# Side-chain swaps in an antibody Fv directed at Gloeobacter Gsl0182

The starting design was an antibody Fv, made of heavy-chain (HC) and light-chain (LC) variable domains, that sat across several strands and adjoining loops of the Gsl0182 protein from Gloeobacter. All structures were computer models, and the effects on binding were predicted from them, not measured.

Target sequence: MQRIDVEFYGQEGHPMLAAQTQPKLFVTECGVVLFTYLGLTKFKDDLYDAWQTAVELMDGQTVHGTVVRPPGVLPDLECADDLAQQLWEEDRAA

Starting design: VH: EVQLVESGGVLVKPGGSLKLSCAASGFTFSKYIMSWVRQTPEKRLEWVATISTKGDRIYYTDDVKGRFTVSRDNARNNLFLQMSHLRSEDTGIYYCSRIDKEDPKFFWGRGTTLTVSS VL: DIQMTQSPTSLSVSVGETVTITCRISENTINAVAWYQQKEGKSPQLLVYAANNLEDGVPSRFSGSGSGTQYSLKINSLQSEDFGNYYCQHFRAFRSTFGGGTKVEIK

Co-folded model of the target and the binder:
Amino acid sequence: MQRIDVEFYGQEGHPMLAAQTQPKLFVTECGVVLFTYLGLTKFKDDLYDAWQTAVELMDGQTVHGTVVRPPGVLPDLECADDLAQQLWEEDRAA
Amino acid sequence: EVQLVESGGVLVKPGGSLKLSCAASGFTFSKYIMSWVRQTPEKRLEWVATISTKGDRIYYTDDVKGRFTVSRDNARNNLFLQMSHLRSEDTGIYYCSRIDKEDPKFFWGRGTTLTVSS
Amino acid sequence: DIQMTQSPTSLSVSVGETVTITCRISENTINAVAWYQQKEGKSPQLLVYAANNLEDGVPSRFSGSGSGTQYSLKINSLQSEDFGNYYCQHFRAFRSTFGGGTKVEIK
């Protein structure tokens, strides 16, 4: 899973089932993570599924972002854990 | 079958101390964030505390800070609420709950009743 | 601090009526809102999670809706077993907030 700035180049249709595009919400040790599907996008010359992210950290701060995953690979608890932990560590370091 | 069974609720005088227990079964207790919630005699639900899976992070409602301590024994599948300096407004039914990892929803125990009265 | 306002505080209705219970949250959030039913002498029972997902085994006459700061629970064609107390719950930053409750009773 990769975090990116929100920039979309050459969006192309990639069929996903409606159930696969529903928002996904996870409770992790470092926060609550919401993934909202944005669509298929081009990133570093390859196609990816883009997901908007909102992470509510354990101090109540909310961090918004965008991540990409290989086409058809849905966000899961592991990627939610990794994202929330990364953002929590970045928040502490700042 | 997932079960949460609270115990230890009794009548206590104001200023007293008491420890509540919650026995968990039917799931991998050490993998779940746990919470205490109480219900007042007026039927209001009030969150009390949340404890991380390892017990290294604990969150309390402001009303109970300095008086209540949450702990867990992951080897024995027990959650605890140590209470001190009890007040009449602490009277209620105390539930332990498990917070699910996907969609933050609570699984509730049966509750144990604490009465704080002269 | 997040405040939750649940309305109405009570309803007196007849079987077959449709009821709507509303929760307003003081801040926009991504945390799920859940709805619970509590019968006398019982622990709260989950009806709806993540604002609009019906828990397995809950009758389809129950539904949840909302986003942002306002969420609703709807009971279509209320049945006699639906009388009791209803609560909304919001979870954020490992803290929960509950609505004040709605008592639904027979007219």

Residues were numbered sequentially along each chain. LC Ile30 lay against target Val32, Leu34, Ala54 and Glu56, and that glutamate also accepted hydrogen bonds from LC Thr29 and the LC Ile30 backbone and formed a salt bridge with LC Arg92. LC Ala93 touched target Met58, while LC Phe94 covered the target turn from Thr28 to Gly31. HC Lys101 and Asp103 paired backbone to backbone with target Val27 and Leu25, respectively. HC Thr53 and Arg57 hydrogen-bonded to target Glu29, which also had the like-charged HC Asp56 nearby.

## 1. LC isoleucine 30 to proline

Swapping LC isoleucine 30 to proline gave a design expected to be a weaker binder than the start. It could not be placed reliably on the target. Proline lacks an amide hydrogen, so it probably forfeited the backbone bond to target Glu56, along with some of isoleucine's hydrophobic contact.

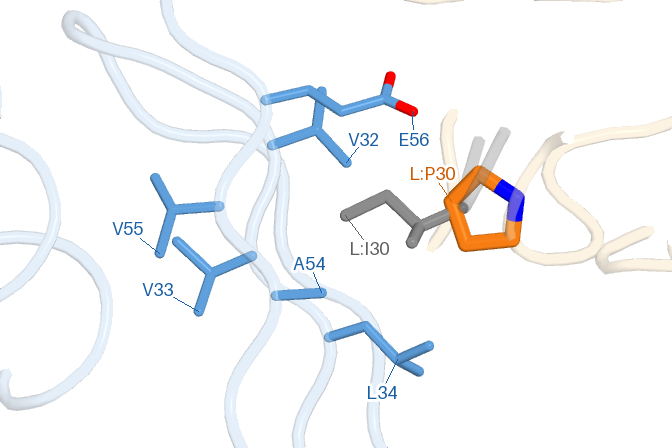
LC isoleucine 30 (gray) to proline (orange), overlaid on the earlier pose beside target Val32, Leu34, Ala54 and Glu56 (blue). These views use one predicted model apiece and draw its polar contacts as dashes; the discussion ignores those that don't recur across predictions.

## 2. HC lysine 101 to arginine

Changing HC lysine 101 to arginine left predicted binding about the same, and the starting design remained the current lead. Arginine kept lysine's contacts with target Val27 and Leu77, adding a hydrogen bond to the Val27 backbone and a salt bridge to target Asp81. LC Phe94, however, lost touch with target Thr28, which may have offset these gains.

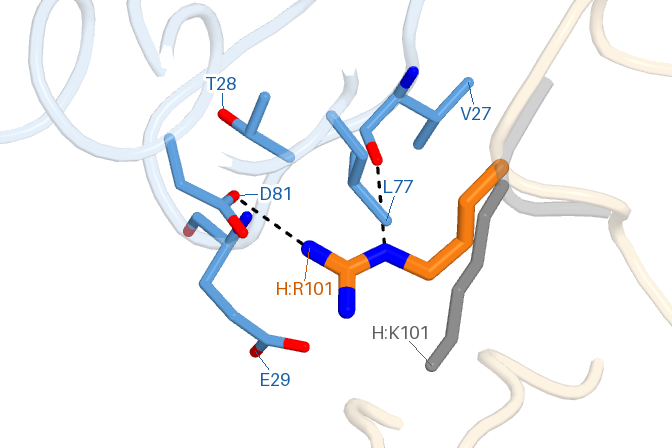
HC lysine 101 to arginine, with target Val27, Leu77 and Asp81.

## 3. Swaps at HC 99, HC 103 and LC 93

This design combined HC isoleucine 99 to leucine, HC aspartate 103 to isoleucine and LC alanine 93 to valine, and was expected to be a weaker binder. HC Leu99 still met target Val27, and LC Val93 reached target Glu29 and Gly31 as well as Met58. However, HC Ile103 and Lys101 no longer paired with the target backbone. That loss was a plausible cause, though no single swap could be blamed.

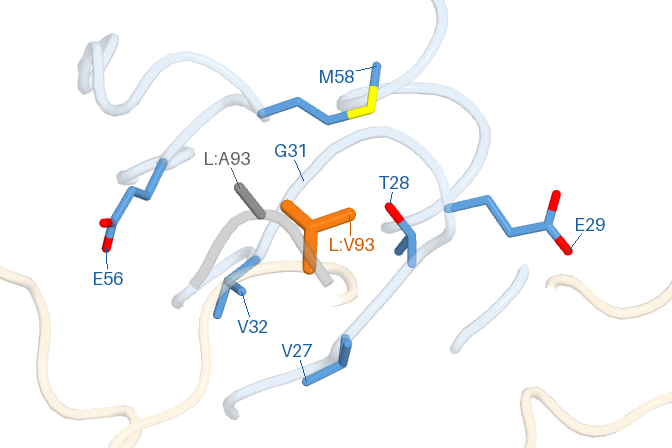
LC alanine 93 to valine near target Glu29, Gly31 and Met58, with the old binder overlaid on the new pose.

## 4. Swaps at HC 101, HC 102 and LC 30

With HC lysine 101 to isoleucine, HC glutamate 102 to phenylalanine and LC isoleucine 30 to arginine, a much weaker binder was expected. Modelling yielded no dependable arrangement of the complex. A charge on the hydrophobic patch around target Val32 and Leu34 may have been costly, but its effect could not be separated from the HC swaps.

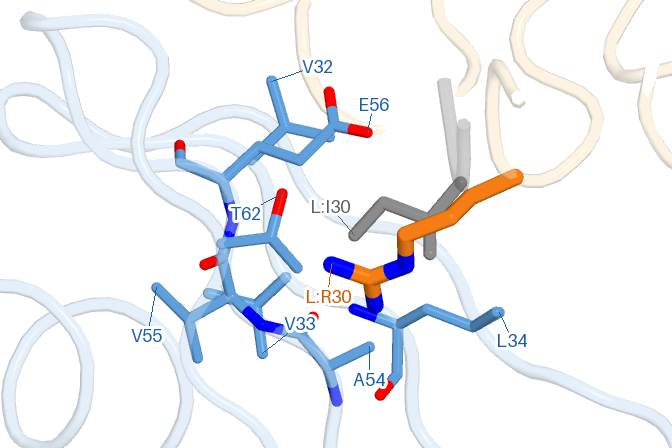
LC isoleucine 30 to arginine, overlaid on the earlier pose beside target Val32, Leu34 and Glu56.

## 5. HC aspartate 103 to glutamate

The swap of HC aspartate 103 to glutamate was expected to give a comparable binder and was not kept. Both residues bonded to target Leu25 through the backbone, an interaction that the longer side chain left intact here.

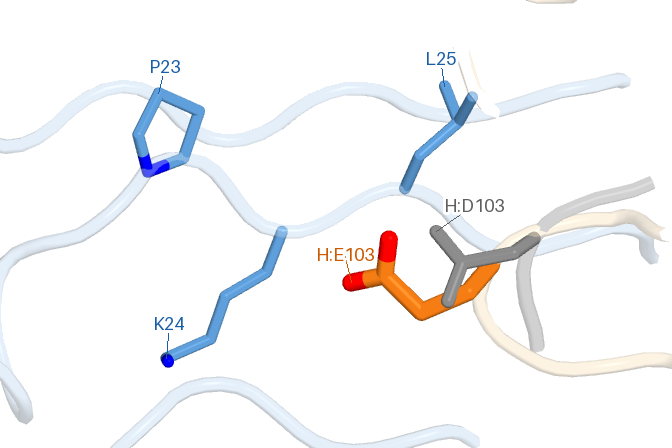
HC aspartate 103 to glutamate, with target Pro23, Lys24 and Leu25.

## 6. Swaps at HC 102, LC 91 and LC 93

Together, HC glutamate 102 to serine, LC phenylalanine 91 to tyrosine and LC alanine 93 to glycine produced what was expected to be a stronger binder, and it became the current lead. HC Ser102 stayed against target Phe26, LC Tyr91 kept target Val27 but released Val32, and LC Gly93 only grazed the target.

Elsewhere, salt bridges formed between HC Arg57 and target Glu29 and between HC Lys101 and target Asp81, while HC Thr53 loosened its hold on Glu29 and HC Arg57 left target Met58. Removing the alanine methyl may have let the binder settle differently, although this design alone could not assign credit.

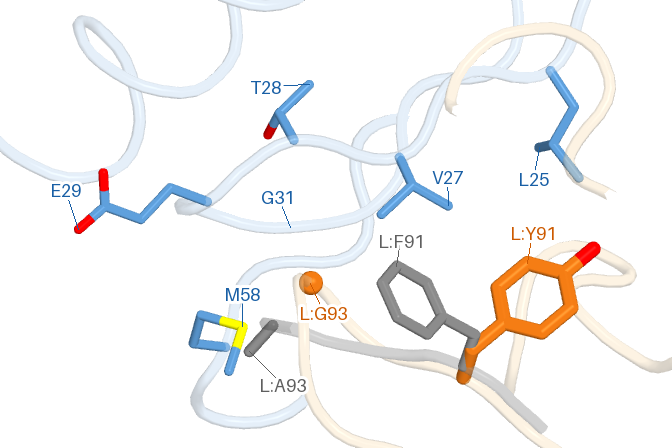
LC alanine 93 to glycine and phenylalanine 91 to tyrosine near target Val27, Glu29 and Met58, with the old binder overlaid on the new pose.

## 7. Swaps at HC 103, LC 27 and LC 91

A design carrying HC aspartate 103 to leucine, LC glutamate 27 to threonine and LC tyrosine 91 to methionine was expected to be a weaker binder than the current lead. HC Leu103 lost the hydrogen bonds to target Leu25, and HC Lys101 its salt bridge to target Asp81. LC Met91 still met target Val27, and LC Glu27 had been peripheral, so the contacts pointed tentatively to the HC loop.

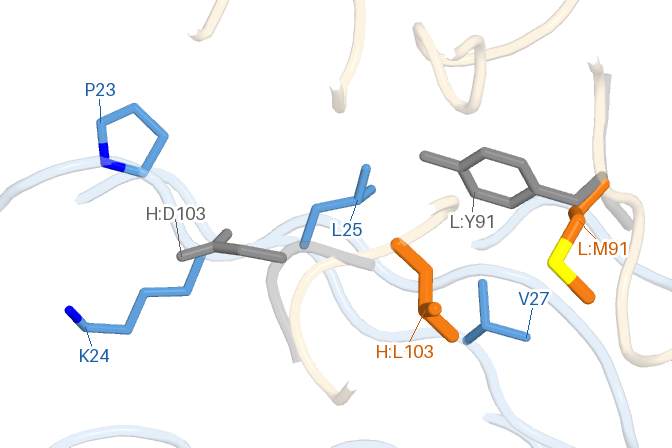
LC tyrosine 91 to methionine and HC aspartate 103 to leucine, with target Lys24, Leu25 and Val27.

## 8. Swaps at LC 27, LC 91 and LC 93

Changing LC glutamate 27 to serine, LC tyrosine 91 to isoleucine and LC glycine 93 to histidine was expected to make a far weaker binder. LC Ile91 scarcely reached target Val27, whereas LC His93 pressed against the target turn and Met58 and bonded to the Glu29 backbone. The HC Lys101 salt bridge and the LC Ile30 backbone bond disappeared, suggesting that histidine's new contacts may have displaced more useful ones.

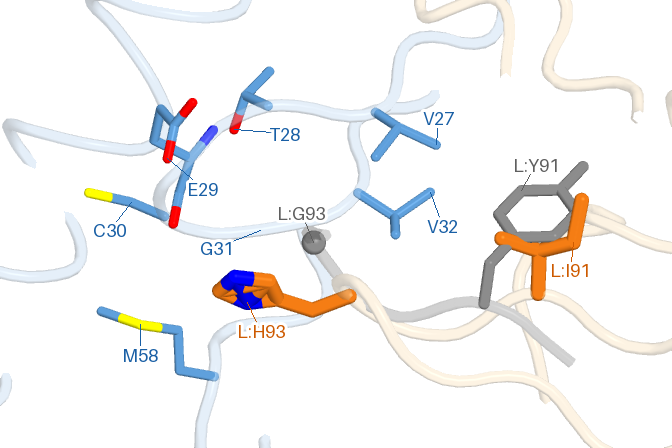
LC glycine 93 to histidine and tyrosine 91 to isoleucine, with target Val27, Glu29, Gly31 and Met58.

## 9. LC phenylalanine 94 to tryptophan

After the swap of LC phenylalanine 94 to tryptophan, the Fv was expected to be a weaker binder. Tryptophan bonded to the target Thr28 backbone and reached Met58, but gave up phenylalanine's packing against target Val27 and Thr28. The HC Lys101 salt bridge was also lost, so the larger ring perhaps shifted the wider interface.

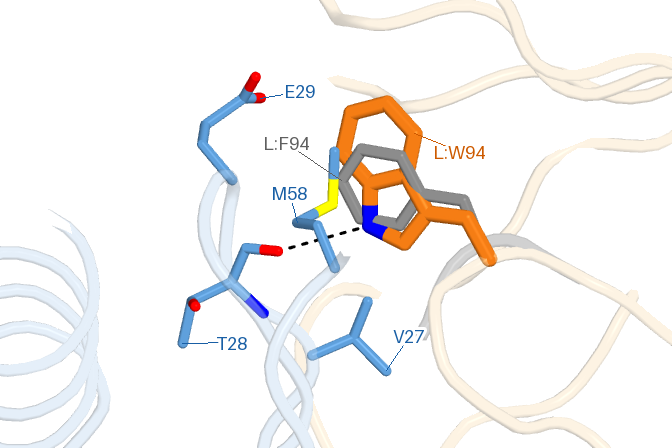
LC phenylalanine 94 to tryptophan near target Val27, Thr28, Glu29 and Met58, with the old binder overlaid on the new pose.

## 10. LC glycine 93 to alanine

Returning LC glycine 93 to alanine was expected to yield a weaker binder. Alanine again rested on target Met58, the salt bridges to target Glu29 and Asp81 vanished, and HC Asp56 was once more close to the like charge of Glu29. This reversal isolated one swap from design 6 and indicated that glycine had contributed to its predicted gain.

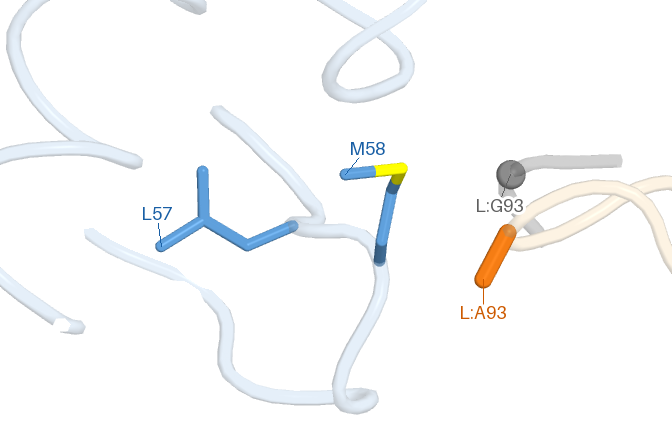
LC glycine 93 to alanine near target Leu57 and Met58, with the old binder overlaid on the new pose.

## 11. Swaps at LC 27, LC 30 and LC 94

The combination of LC glutamate 27 to glutamine, LC isoleucine 30 to tryptophan and LC phenylalanine 94 to tyrosine was expected to be a much weaker binder. No trustworthy pose emerged. LC Ile30 had nestled among target Leu25, Val32, Val33, Leu34 and Ala54, where tryptophan may have been too bulky, though the other swaps could have contributed.

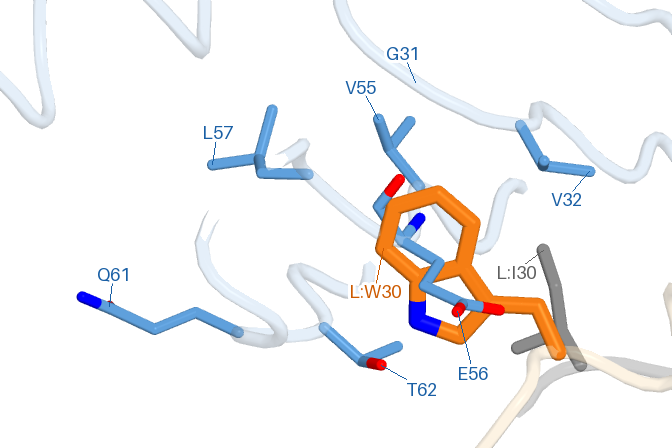
LC isoleucine 30 to tryptophan, overlaid on the earlier pose beside target Val32, Val55 and Glu56.

## 12. HC aspartate 103 to glutamate

Made on design 6, the swap of HC aspartate 103 to glutamate was expected to give a stronger binder, which became the current lead. HC Glu103 lost aspartate's hydrogen bonds and only brushed target Leu25, while LC Ala50 came to rest against that leucine. These contacts did not clearly explain the gain, but the contrast with design 5 suggested that the effect depended on the surrounding sequence.

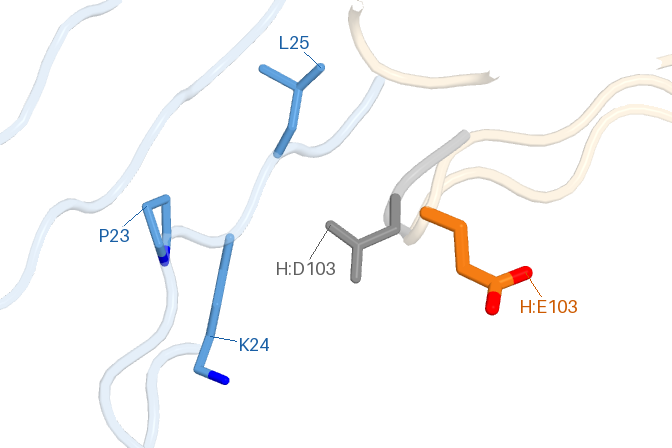
HC aspartate 103 to glutamate, with target Pro23, Lys24 and Leu25.

## 13. LC glycine 93 to serine

From LC glycine 93 to serine came a design expected to be a far weaker binder than the current lead. Serine bonded to the target Leu57 backbone and touched Met58, but LC Phe94 came away from target Val27 and Thr28, and LC Arg92 from Leu57. Even a small side chain apparently disturbed its neighbours' packing.

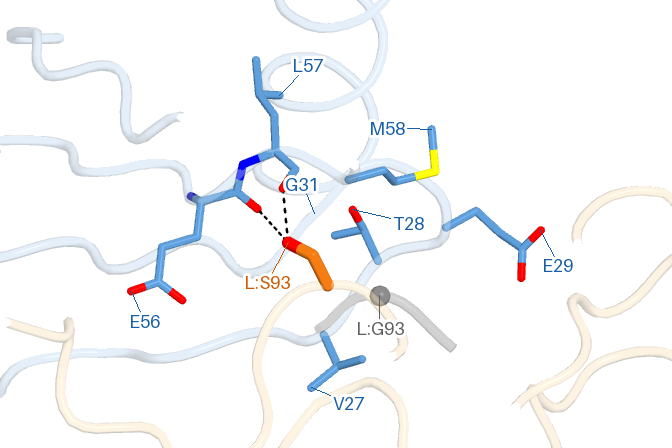
LC glycine 93 to serine, with target Val27, Thr28, Leu57 and Met58.

## 14. LC glycine 93 to arginine

For LC glycine 93 to arginine, the expectation was a much weaker binder. Its position on the target remained uncertain. Glycine had lain between the target turn and Met58, a gap probably too narrow for a long, charged side chain.

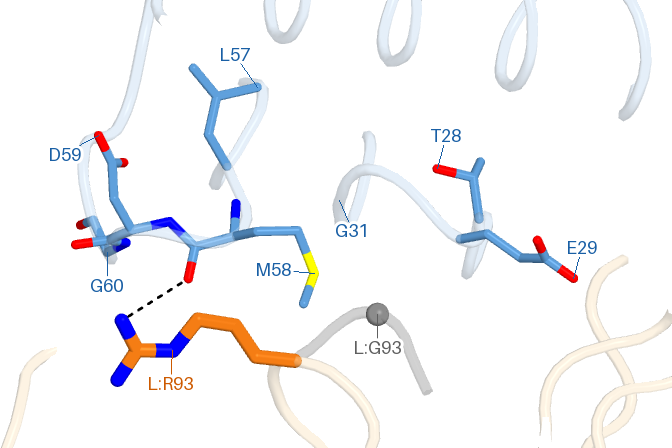
LC glycine 93 to arginine, with target Glu29, Gly31, Met58 and Asp59.

## 15. LC threonine 29 to alanine

Swapping LC threonine 29 to alanine was expected to produce a weaker binder. The hydrogen bond to target Glu56 went with the hydroxyl, and neighbouring LC Ile30 lost both its backbone bond to Glu56 and its contact with target Leu25 and Val33. Threonine thus seemed to help hold this loop in place.

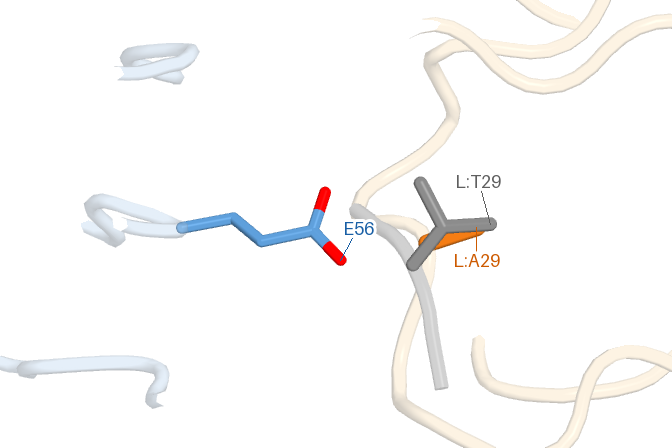
LC threonine 29 to alanine, with target Glu56.

## 16. LC glycine 93 to tyrosine

The design with LC glycine 93 to tyrosine was expected to be a far weaker binder. It gave no reliable pose from which to read contacts, but the result was consistent with an aromatic ring having no room between the target turn and Met58.

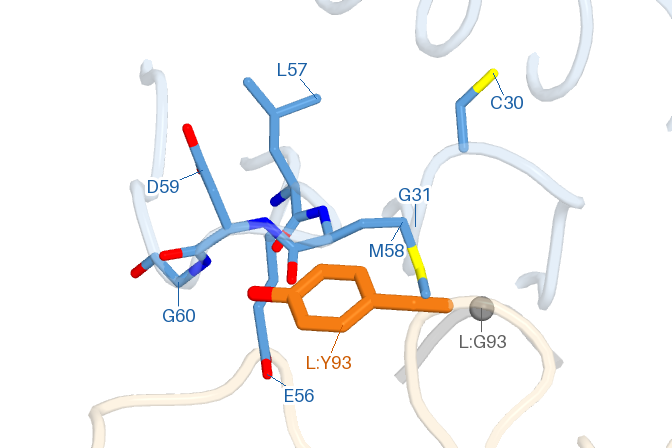
LC glycine 93 to tyrosine, overlaid on the earlier pose beside target Gly31, Leu57 and Met58.

## 17. HC lysine 101 to arginine

Introduced into design 12, HC lysine 101 to arginine was expected to make a stronger binder and was carried forward. Arginine retained the backbone pairing with target Val27, the contact with Leu77 and the salt bridge to Asp81, and exchanged packing on Val27 for another hydrogen bond to its backbone. LC Arg92 lost contact with target Leu57, as did LC Arg95 with target Met58. Unlike in design 2, LC Phe94 stayed on target Thr28, which may explain why the added bond helped here.

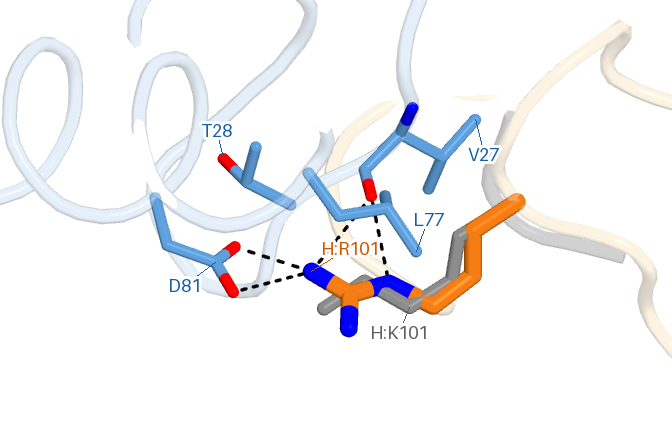
HC lysine 101 to arginine, with target Val27, Thr28, Leu77 and Asp81.

## The resulting design and the target's preferences

Design 17 was the best overall and was expected to be a much stronger binder than the start, with a confidently modelled interface. It differed by HC Arg101, Ser102 and Glu103 and LC Tyr91 and Gly93, although HC Ser102 and LC Tyr91 were never tested alone.

Final design: VH: EVQLVESGGVLVKPGGSLKLSCAASGFTFSKYIMSWVRQTPEKRLEWVATISTKGDRIYYTDDVKGRFTVSRDNARNNLFLQMSHLRSEDTGIYYCSRIDRSEPKFFWGRGTTLTVSS VL: DIQMTQSPTSLSVSVGETVTITCRISENTINAVAWYQQKEGKSPQLLVYAANNLEDGVPSRFSGSGSGTQYSLKINSLQSEDFGNYYCQHYRGFRSTFGGGTKVEIK

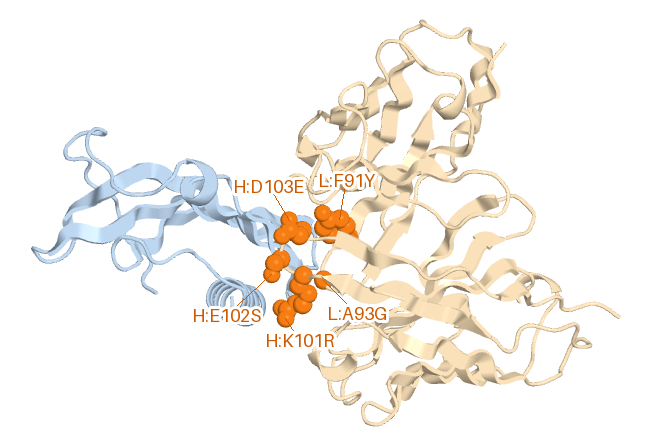
The final complex, with the target pale blue, the binder pale orange and side chains that differ from the start as orange spheres.

On the LC, the predictions favored isoleucine at position 30 for the hydrophobic patch around target Val32, Leu34 and Ala54, with polar partners for target Glu56 supplied by LC Thr29, His90 and Arg92. They favored glycine at LC 93, where even alanine or serine was costly, and phenylalanine over tryptophan at LC 94 against the target turn.

On the HC, they favored arginine at position 101, spanning the target Val27 backbone and Asp81, and glutamate at 103, but both only after other swaps were in place. HC Pro104 covered target Leu25 and Val27, while HC Arg57 and Tyr59 offered target Glu29 a positive charge and a hydrogen bond.

The predictions disfavored every side chain tried at LC 93, proline at LC 30 and alanine at LC 29. With less certainty, since the swaps came in combinations, they also disfavored bulky or charged residues at LC 30, non-aromatic ones at LC 91 and hydrophobic ones at HC 103.